# Fitting a helical minibinder to a HotDog domain

The target is an acyl-CoA thioesterase-like N-terminal HotDog domain-containing protein from Alphaproteobacteria, and the sequence used here may be just one domain of it.

Target sequence: MIQDFLTKLKNRQEFDQSLDISPYAKMMGFRLMREGGELTTVMKFNADLVGSPFPPALHGGTIASLLEMAALMQLIWTIDMTDNSQPFPKTIDVTIDYLRSGKPVDTYARAKVFRRGRRFATLHSEAWQIDQKKPIAAAMLHFQMID

Starting minibinder, 72 residues in three helices: MTEEEREKLLEEKIKKLNKLLKEKNYSEKTVKEIKTLAYQAYGTLTANDDDEEAKKIGEEILKEVEEAIKNN

Backbone model:
């Protein structure tokens, strides 16, 4: 399913698509966007994402999910998974720094491959809302690529 | 008015809205849509104080929230 989704998108230079790869991704309002050669995962705000109502703020778990999804999408895109010949990456470790309170607005994340070998990859992911220069959270993620 | 005072006023408006929504017989979908707009107005209006474009957007969202309540 995810490989079919990515196959449809890989020859396009620009896109903005719902990330309808699971009921969870749909519930979170995740979108996958490519613009200017950059792959961005977007979490569209809705009231169900609020963890604290006083003051209103995003639940930290939703921000964590966004950071992980951005990293996973970047990794799968980078290793060019076009069929089932390569192992699907597994998240084996996530370290998150929450830098600012997540406001109840749309949230964006991007990831970079920090290090990749045959069996393991390390990615850095950052999330921001209004100003990319002021990220609300960042993560370092380790994936295992297994058979 | 300080930014802290402004944020507190906006929080009180959100509290009042949530109380009014409990008193109305709206569908769960309608409540979610109104809450989503109200929270977004809060977020936009409390974002970077020096960004007049963000303030304009937040005020437009808040106006939509007020219209939704007024019409029902």
């Amino acid at each position: 399913m995810i490989q079919d989704f990515l196959t449809k998108l890989k020859n396009r230079q620009e896109f903005d698509q719902s990330l309808d790869i699971s009921p969870y991704a749909k519930m979170m309002g995740f979108r996958l966007m490519r613009e200017g050669g950059e792959l961005t995962t977007v979490m569209k705000f809705n009231a169900d994402l609020v963890g604290s109502p006083f003051p209103p703020a995003l639940h930290g778990g939703t921000i964590a999910s966004l950071l992980e999804m951005a990293a996973l999408m970047q990794l799968i895109w980078t290793i060019d998974m076009t069929d089932n010949s390569q192992p699907f990456p597994k998240t084996i470790d996530v370290t998150i720094d929450y830098l600012r309170s997540g406001k109840p607005v749309d949230t964006y994340a991007r990831a970079k491959v920090f290090r990749r070998g045959r069996r393991f990859a390390t990615l850095h992911s950052e999330a921001w809302q209004i100003d990319q220069k002021k990220p609300i959270a960042a993560a370092m993620l380790h994936f295992q690529m297994i058979d | 008015m300080t930014e802290e005072e402004r944020e507190k006023l906006l929080e009180e408006k959100i509290k009042k809205l949530n109380k009014l929504l409990k008193e109305k017989n709206y569908s769960e979908k309608t409540v979610k849509e109104i809450k989503t707009l109200a929270y977004q107005a809060y977020g936009t209006l409390t974002a970077n104080d020096d960004d007049e474009e963000a303030k304009k957007i937040g005020e437009e969202i808040l106006k939509e929230v007020e219209e939704a309540i007024k019409n029902n």

The site is built mostly from loops. One stretch of the target supplies Phe45, Asn46, the helical Ala47 and Asp48, and then Val50, Pro55 and Pro56. Another supplies Lys103, Pro104 and Val105, with Ile130 nearby. Much of this surface is nonpolar.

All structures and binding changes here are computed, not measured in the lab. Each trial edits the best design so far, called the incumbent.

## Helices 1 and 2 at the target's prolines

The first trial combines I14L and Q40K. Binder Ile14, in helix 1, has no steady target contact, while Gln40, in helix 2, rests on target Phe45. Does the variant gain or lose affinity? It is predicted to gain, and becomes the incumbent.

Leu14 now reaches target Pro56, and Lys40 keeps the contact with target Phe45 despite the like charge of target Lys44 nearby. Leucine's different branching may let it fit against the proline ring, though neither edit is tested alone.

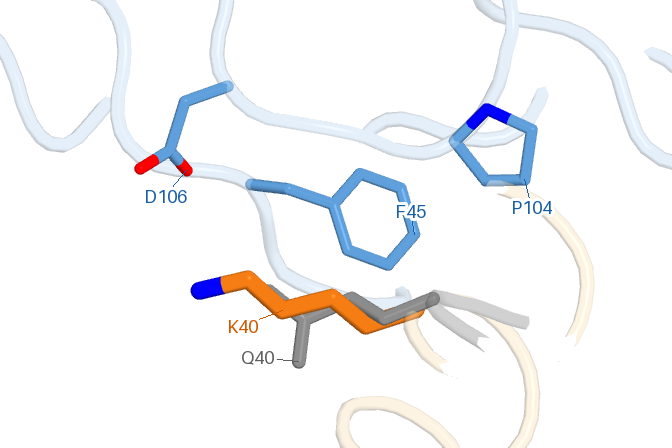
Q40K beside target Phe45, Pro104 and Asp106, with the old side chain in gray, the new in orange and the target's residues in blue. Only one of the repeated predictions is pictured each time, with dashes for its possible hydrogen bonds; the description keeps to bonds found in a majority of the models.

K13I replaces a helix 1 lysine that makes no lasting contact with the target. Which binds more strongly, variant or incumbent? The incumbent is predicted to be far stronger, and stays.

The variant cannot be placed on the target with confidence. Since Lys13 has no contact to lose, the contacts do not explain this.

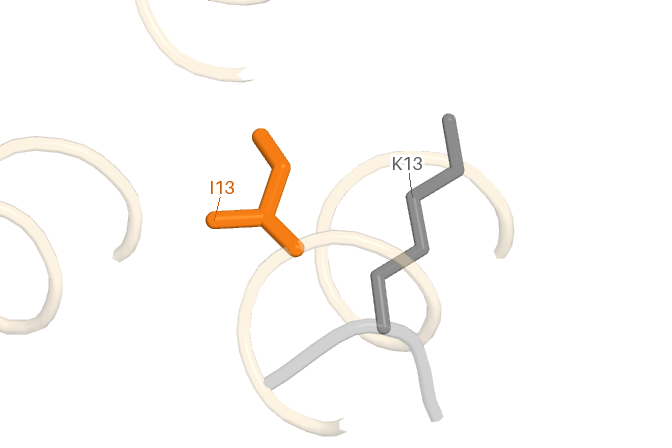
K13I, overlaid on the earlier design's pose, with no target residue near enough to draw.

Next come K15E, Y39V and A47S. Binder Lys15 leans on target Phe54, and binder Ala47 on target Lys103 and Ile130. Tyr39, midway along helix 2, nestles among target Phe45, Ala47, Vál50, Pro56 and Pro104. Are these edits likely to harm binding? Yes, the predicted harm is large, and they are dropped.

No reliable binding arrangement emerges. A small valine probably cannot span the nonpolar surface that the tyrosine ring covers, although the other edits may contribute.

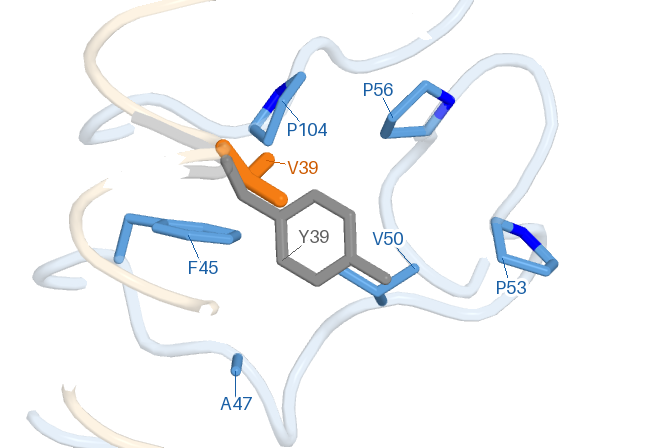
Y39V, overlaid on the earlier pose, among target Phe45, Ala47, Val50, Pro53, Pro56 and Pro104.

## The rim near target Val105 and Ile130

T44L changes a helix 2 threonine that only grazes target Val105. With it come A54G and E66D, at helix 3 positions with no steady target contact. Is this variant the better binder? Yes, it is predicted to be better, and all three edits carry forward.

Leu44 settles against target Val105, while the helix 3 positions remain out of contact. Binder Tyr42 lets go of target Pro104, and binder Ala47 of target Lys103 and Ile130. The new hydrophobic pairing may outweigh those losses, but its share is not isolated.

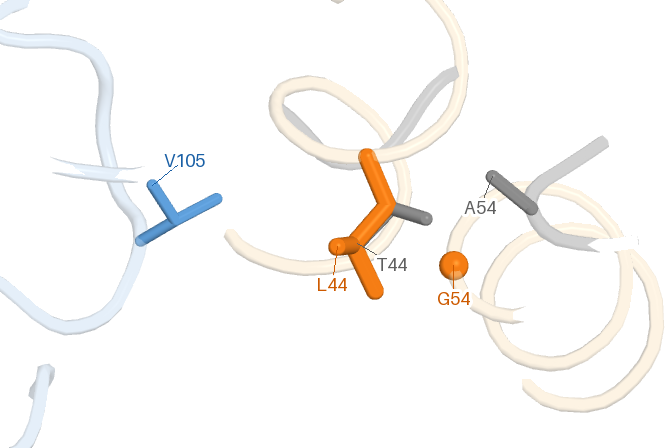
T44L and A54G, shown with target Val105.

Now consider E7K, D49E and K55R. Binder Glu7 and Lys55, in helices 1 and 3, have no regular target partner. Asp49, in the loop after helix 2, touches target Ile130, lies near the like-charged target Asp131 and forms a salt bridge with target Lys134. Is it true that these edits would impair recognition? Yes, recognition is predicted to suffer badly, so the incumbent stays.

The variant's position on the target is uncertain. A longer glutamate might fit poorly among these charges, or the charge reversal at binder position 7 might matter; the cause is unresolved.

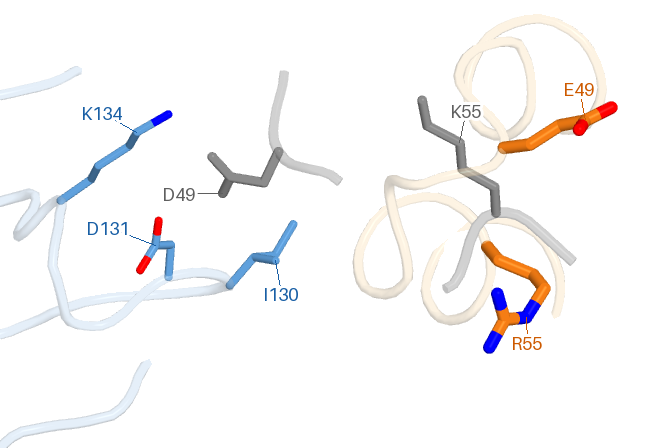
D49E and K55R, overlaid on the earlier pose, with target Ile130, Asp131 and Lys134.

K13I returns, now on an incumbent carrying T44L, A54G and E66D. Binder Lys13 still has no steady target contact. In which direction does the edit push binding? Predicted binding goes up, and Ile13 is kept.

The isoleucine itself finds no partner, but the interface shifts. Binder Met1 gains a backbone-to-backbone hydrogen bond with target Ile130, and binder Leu62 takes over from Leu14 on target Pro56. Binder Lys15 and Lys32 stop packing against target Phe54 and Asp48, respectively. Given its opposite result earlier, this edit seems to act indirectly and to depend on the surrounding sequence.

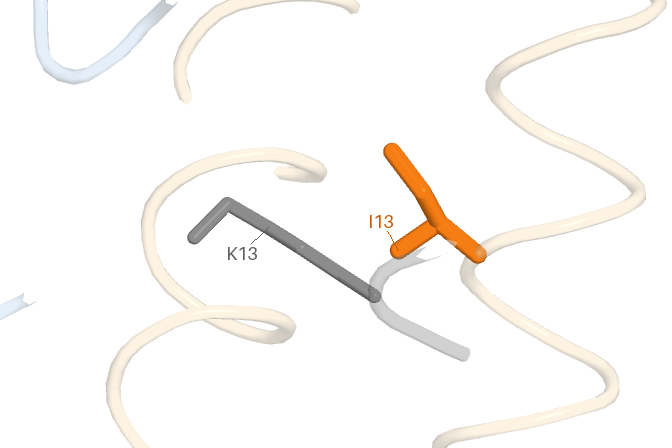
K13I, with the old binder overlaid on the new pose and no target residue near enough to draw.

R6P and D49T alter binder Arg6, which brushes target Ile130 from helix 1, and binder Asp49, whose salt bridge is now with target Lys103. Is affinity gained or lost? A large loss is predicted, and both edits are discarded.

Neither new residue holds a target contact. Also gone are the hydrogen bonds from binder Met1 to target Ile130 and from binder Thr46 to target Lys103, along with Leu44's packing against target Val105. Proline lacks the backbone hydrogen that helices rely on, so it may distort helix 1 and unsettle this rim.

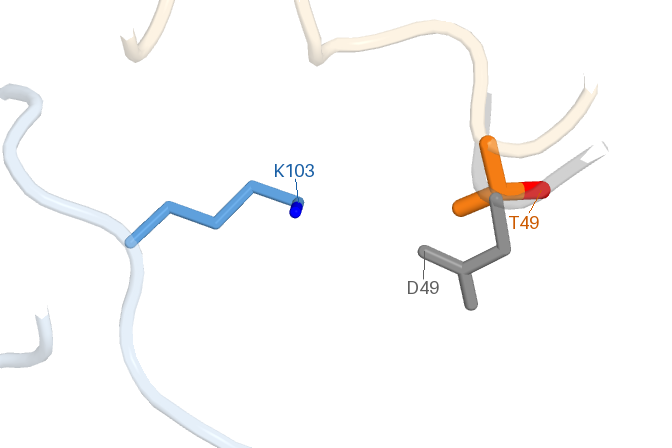
D49T beside target Lys103.

The next trial joins T30I, K40S and N48D. Binder Lys40 lies against target Phe45, while Thr30 in helix 2 and Asn48 in the loop have no lasting contact. Which ranks as the stronger binder? The incumbent does, by a wide predicted margin, and it remains.

Ser40 hydrogen-bonds to the backbone of target Pro104 instead of covering Phe45, and the other edited residues stay unengaged. Binder Asp51 gains a salt bridge with target Lys103, and binder Glu53 meets target Ile130. However, binder Tyr39 leaves target Pro104, and the hydrogen bonds of binder Met1 and Thr46 disappear. The new contacts apparently fail to repay those lost.

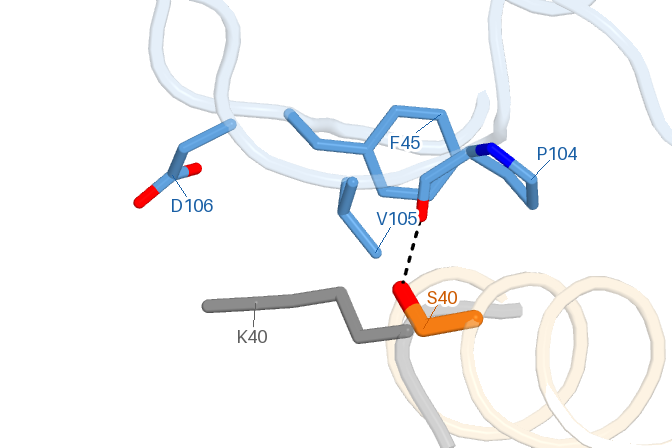
K40S with target Phe45, Pro104, Val105 and Asp106.

## Helix 2 and the loop that follows

N48D and D49E both fall in the binder's loop, where Asn48 has no steady partner and Asp49 pairs with target Lys103. Are they likely to be harmful? No, they are predicted to be about neutral, and the incumbent is retained.

Neither new side chain keeps a target contact, so the salt bridge looks dispensable. This also suggests that the earlier setbacks involving these edits owe more to their companions, although the incumbent has changed since D49E was first tried.

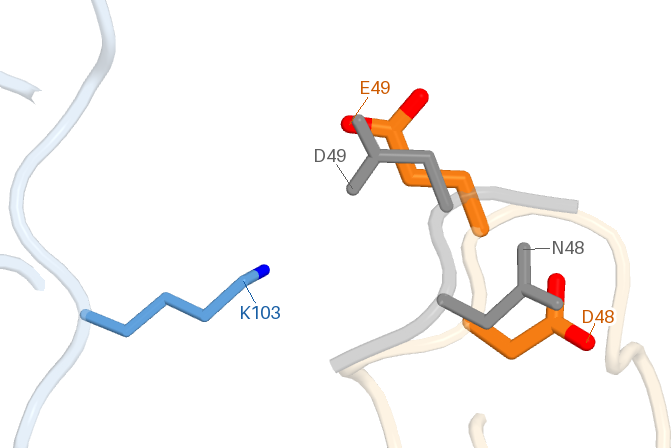
D49E and N48D, shown with target Lys103.

K29E reverses a charge early in helix 2, where the lysine has no regular contact with the target. Is the variant predicted to bind better? No, it comes out comparable and is not adopted.

Glu29 is equally unengaged, which may be why either charge serves here.

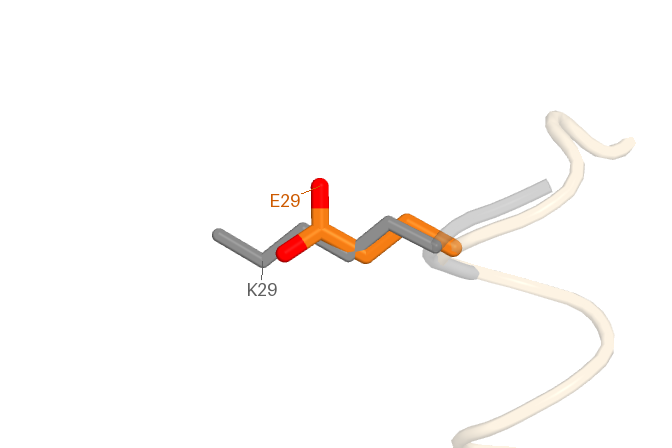
K29E, with no target residue near enough to draw.

Y39V reappears with T46Q and D49W. Binder Tyr39 sits among target Phe45, Ala47, Val50, Pro56 and Pro104, while binder Thr46 and Asp49 hold target Lys103 through a backbone hydrogen bond and a salt bridge. Would recognition be impaired? Yes, severely in the prediction, and the incumbent stands.

No convincing complex forms. Both variants carrying Val39 have now fared this way, which points toward the missing ring, though the larger residues beside target Lys103 could also interfere.

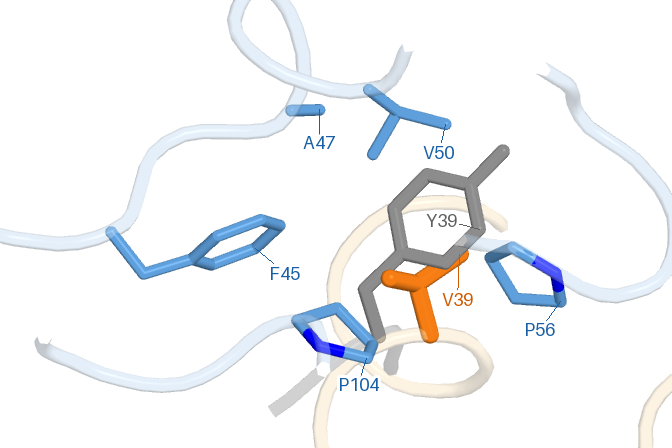
Y39V among target Phe45, Ala47, Val50, Pro56 and Pro104.

## The contact face and its surroundings

K32M, Y39R and G43I all lie along helix 2. Binder Lys32 touches target Asn46 and forms a salt bridge with target Asp48, Tyr39 occupies its nonpolar patch, and Gly43 skims target Lys103, Pro104, Val105 and Ile130. Which way does binding move? Predicted binding falls sharply, and none of the edits is kept.

The variant has no dependable placement. Plausibly, methionine forfeits the charge pair, arginine brings charge into a greasy patch, and isoleucine crowds a spot where glycine lets the helix approach closely.

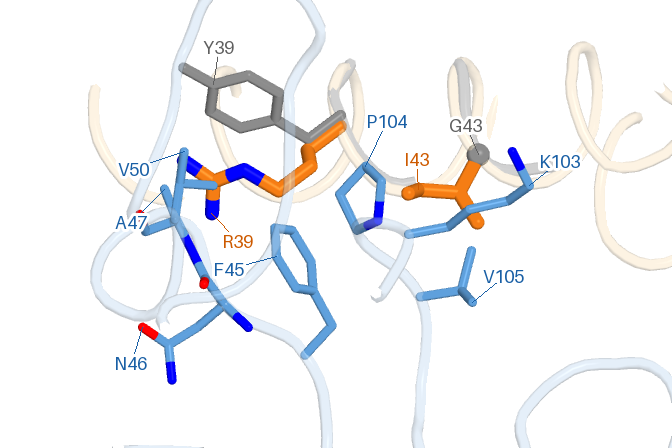
Y39R and G43I, overlaid on the earlier pose, with target Phe45, Asn46, Ala47, Val50, Lys103, Pro104 and Val105.

K32M is next paired with Y42R and L44Y. Binder Lys32 engages target Asn46 and Asp48, Tyr42 now rests on target Pro56 and Pro104, and Leu44 meets target Val105. Does affinity rise or fall? It is computed to fall steeply, leaving the incumbent in place.

Again the new contacts cannot be read with confidence. Aromatic rings stack well on prolines, so arginine may be a poor substitute at binder position 42, but the missing lysine charge and the bulkier Tyr44 are also candidates.

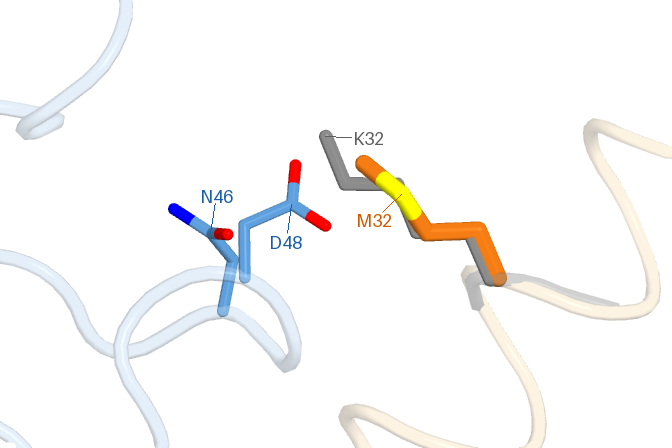
K32M, overlaid on the earlier pose, beside target Asn46 and Asp48.

L9E and K16E in helix 1 come with E28K in helix 2. None of the original residues has a steady target contact. Which design binds more strongly? The variant is predicted to, and it becomes the incumbent.

The new residues make no lasting contact either, so the interface offers no direct explanation. A changed charge pattern might help the helices hold their shape, but that is conjecture.

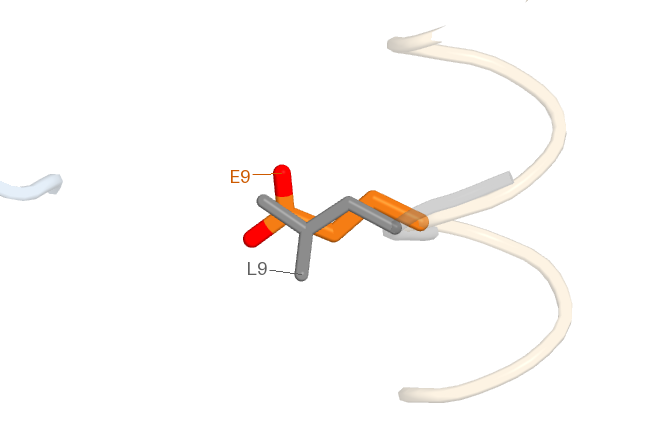
L9E, with no target residue near enough to draw.

Now take Y42F, D49Y and L62A. Binder Tyr42 covers target Pro56 and Pro104, Asp49 pairs with target Lys103, and Leu62 reaches target Pro56 from helix 3. Is this combination likely to hurt binding? Yes, it is expected to hurt greatly, and is set aside.

Phe42 touches target Pro55 and Pro56 but not Pro104, Tyr49 lies against target Lys103 without a salt bridge, and Ala62 loses contact. Because the bridge seemed dispensable earlier, altered packing around the prolines is the likelier cause.

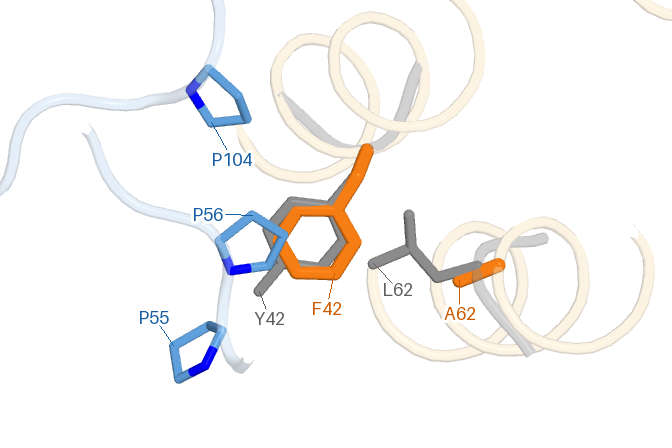
Y42F and L62A with target Pro55, Pro56 and Pro104.

K32T, T36I and G43I put branched side chains along helix 2. Binder Lys32 engages target Asn46 and Asp48, and Gly43 sits just off target Lys103, Pro104, Val105 and Ile130. Binder Thr36 touches target Phe45 and Asn46 and hydrogen-bonds to the backbone of target Ala47. Is the variant the better binder? No, it is predicted to be far worse, and the incumbent stays.

No trustworthy complex emerges. Ile36 lacks threonine's hydrogen-bonding hydroxyl, Thr32 cannot form a salt bridge, and Ile43 may again be too bulky. Any of these could contribute.

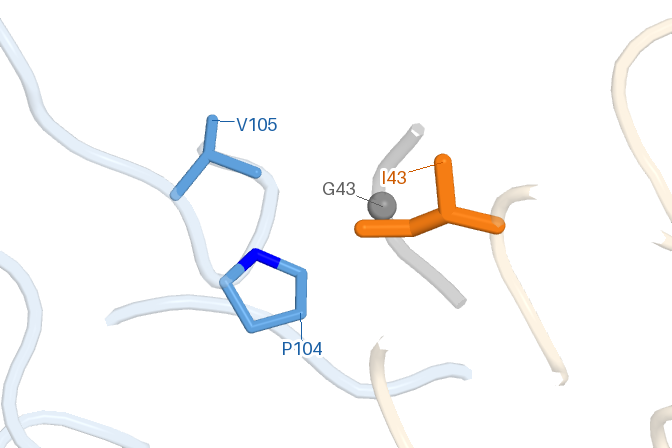
G43I beside target Pro104 and Val105.

## The whole interface

The best design carries L9E, K13I, I14L, K16E, E28K, Q40K, T44L, A54G and E66D. It is predicted to bind far better than the start, and its interface is modelled with confidence.

Final sequence: MTEEEREKELEEILKELNKLLKEKNYSKKTVKEIKTLAYKAYGLLTANDDDEEGKKIGEEILKEVDEAIKNN

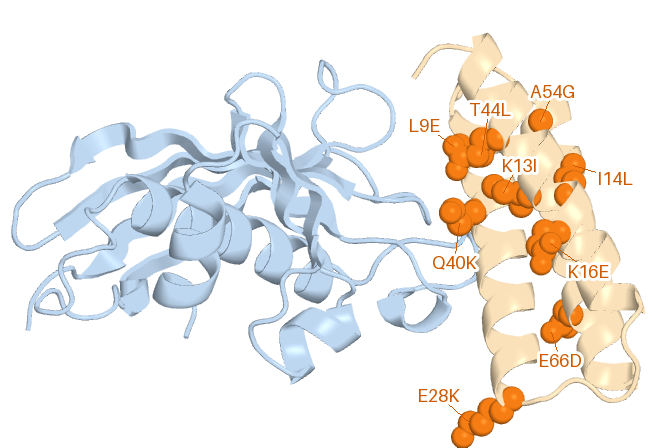
The whole final complex, with the target in pale blue, the binder in pale orange and the side chains that differ from the start as orange spheres.

The predictions favor a binder whose helix 2 carries the interface. At its center are aromatic rings: Tyr39 among target Phe45, Ala47, Val50, Pro56 and Pro104, and Tyr42 across the same prolines. Around them, the favored design has a long side chain at position 40 over target Phe45, leucines at 44 and 62 against target Val105 and Pro56, and a small alanine at 47 beside target Ile130.

Polar contacts border this patch. Binder Lys32 pairs with target Asp48, and Thr36 bonds to the backbone of target Ala47, while binder Thr46 and Met1 make backbone hydrogen bonds with target Lys103 and Ile130. The salt bridge from binder Asp49 appears optional, as does the positive charge at position 29.

The predictions disfavor variants that remove the ring at binder position 39 or 42, add bulk at Gly43, take the charge from Lys32, shorten Lys40 or Leu62, or put proline in helix 1. Each of these warnings comes from combined edits, so none is established alone. Positions outside the interface can also shift predicted binding, and are best judged afresh in each new sequence.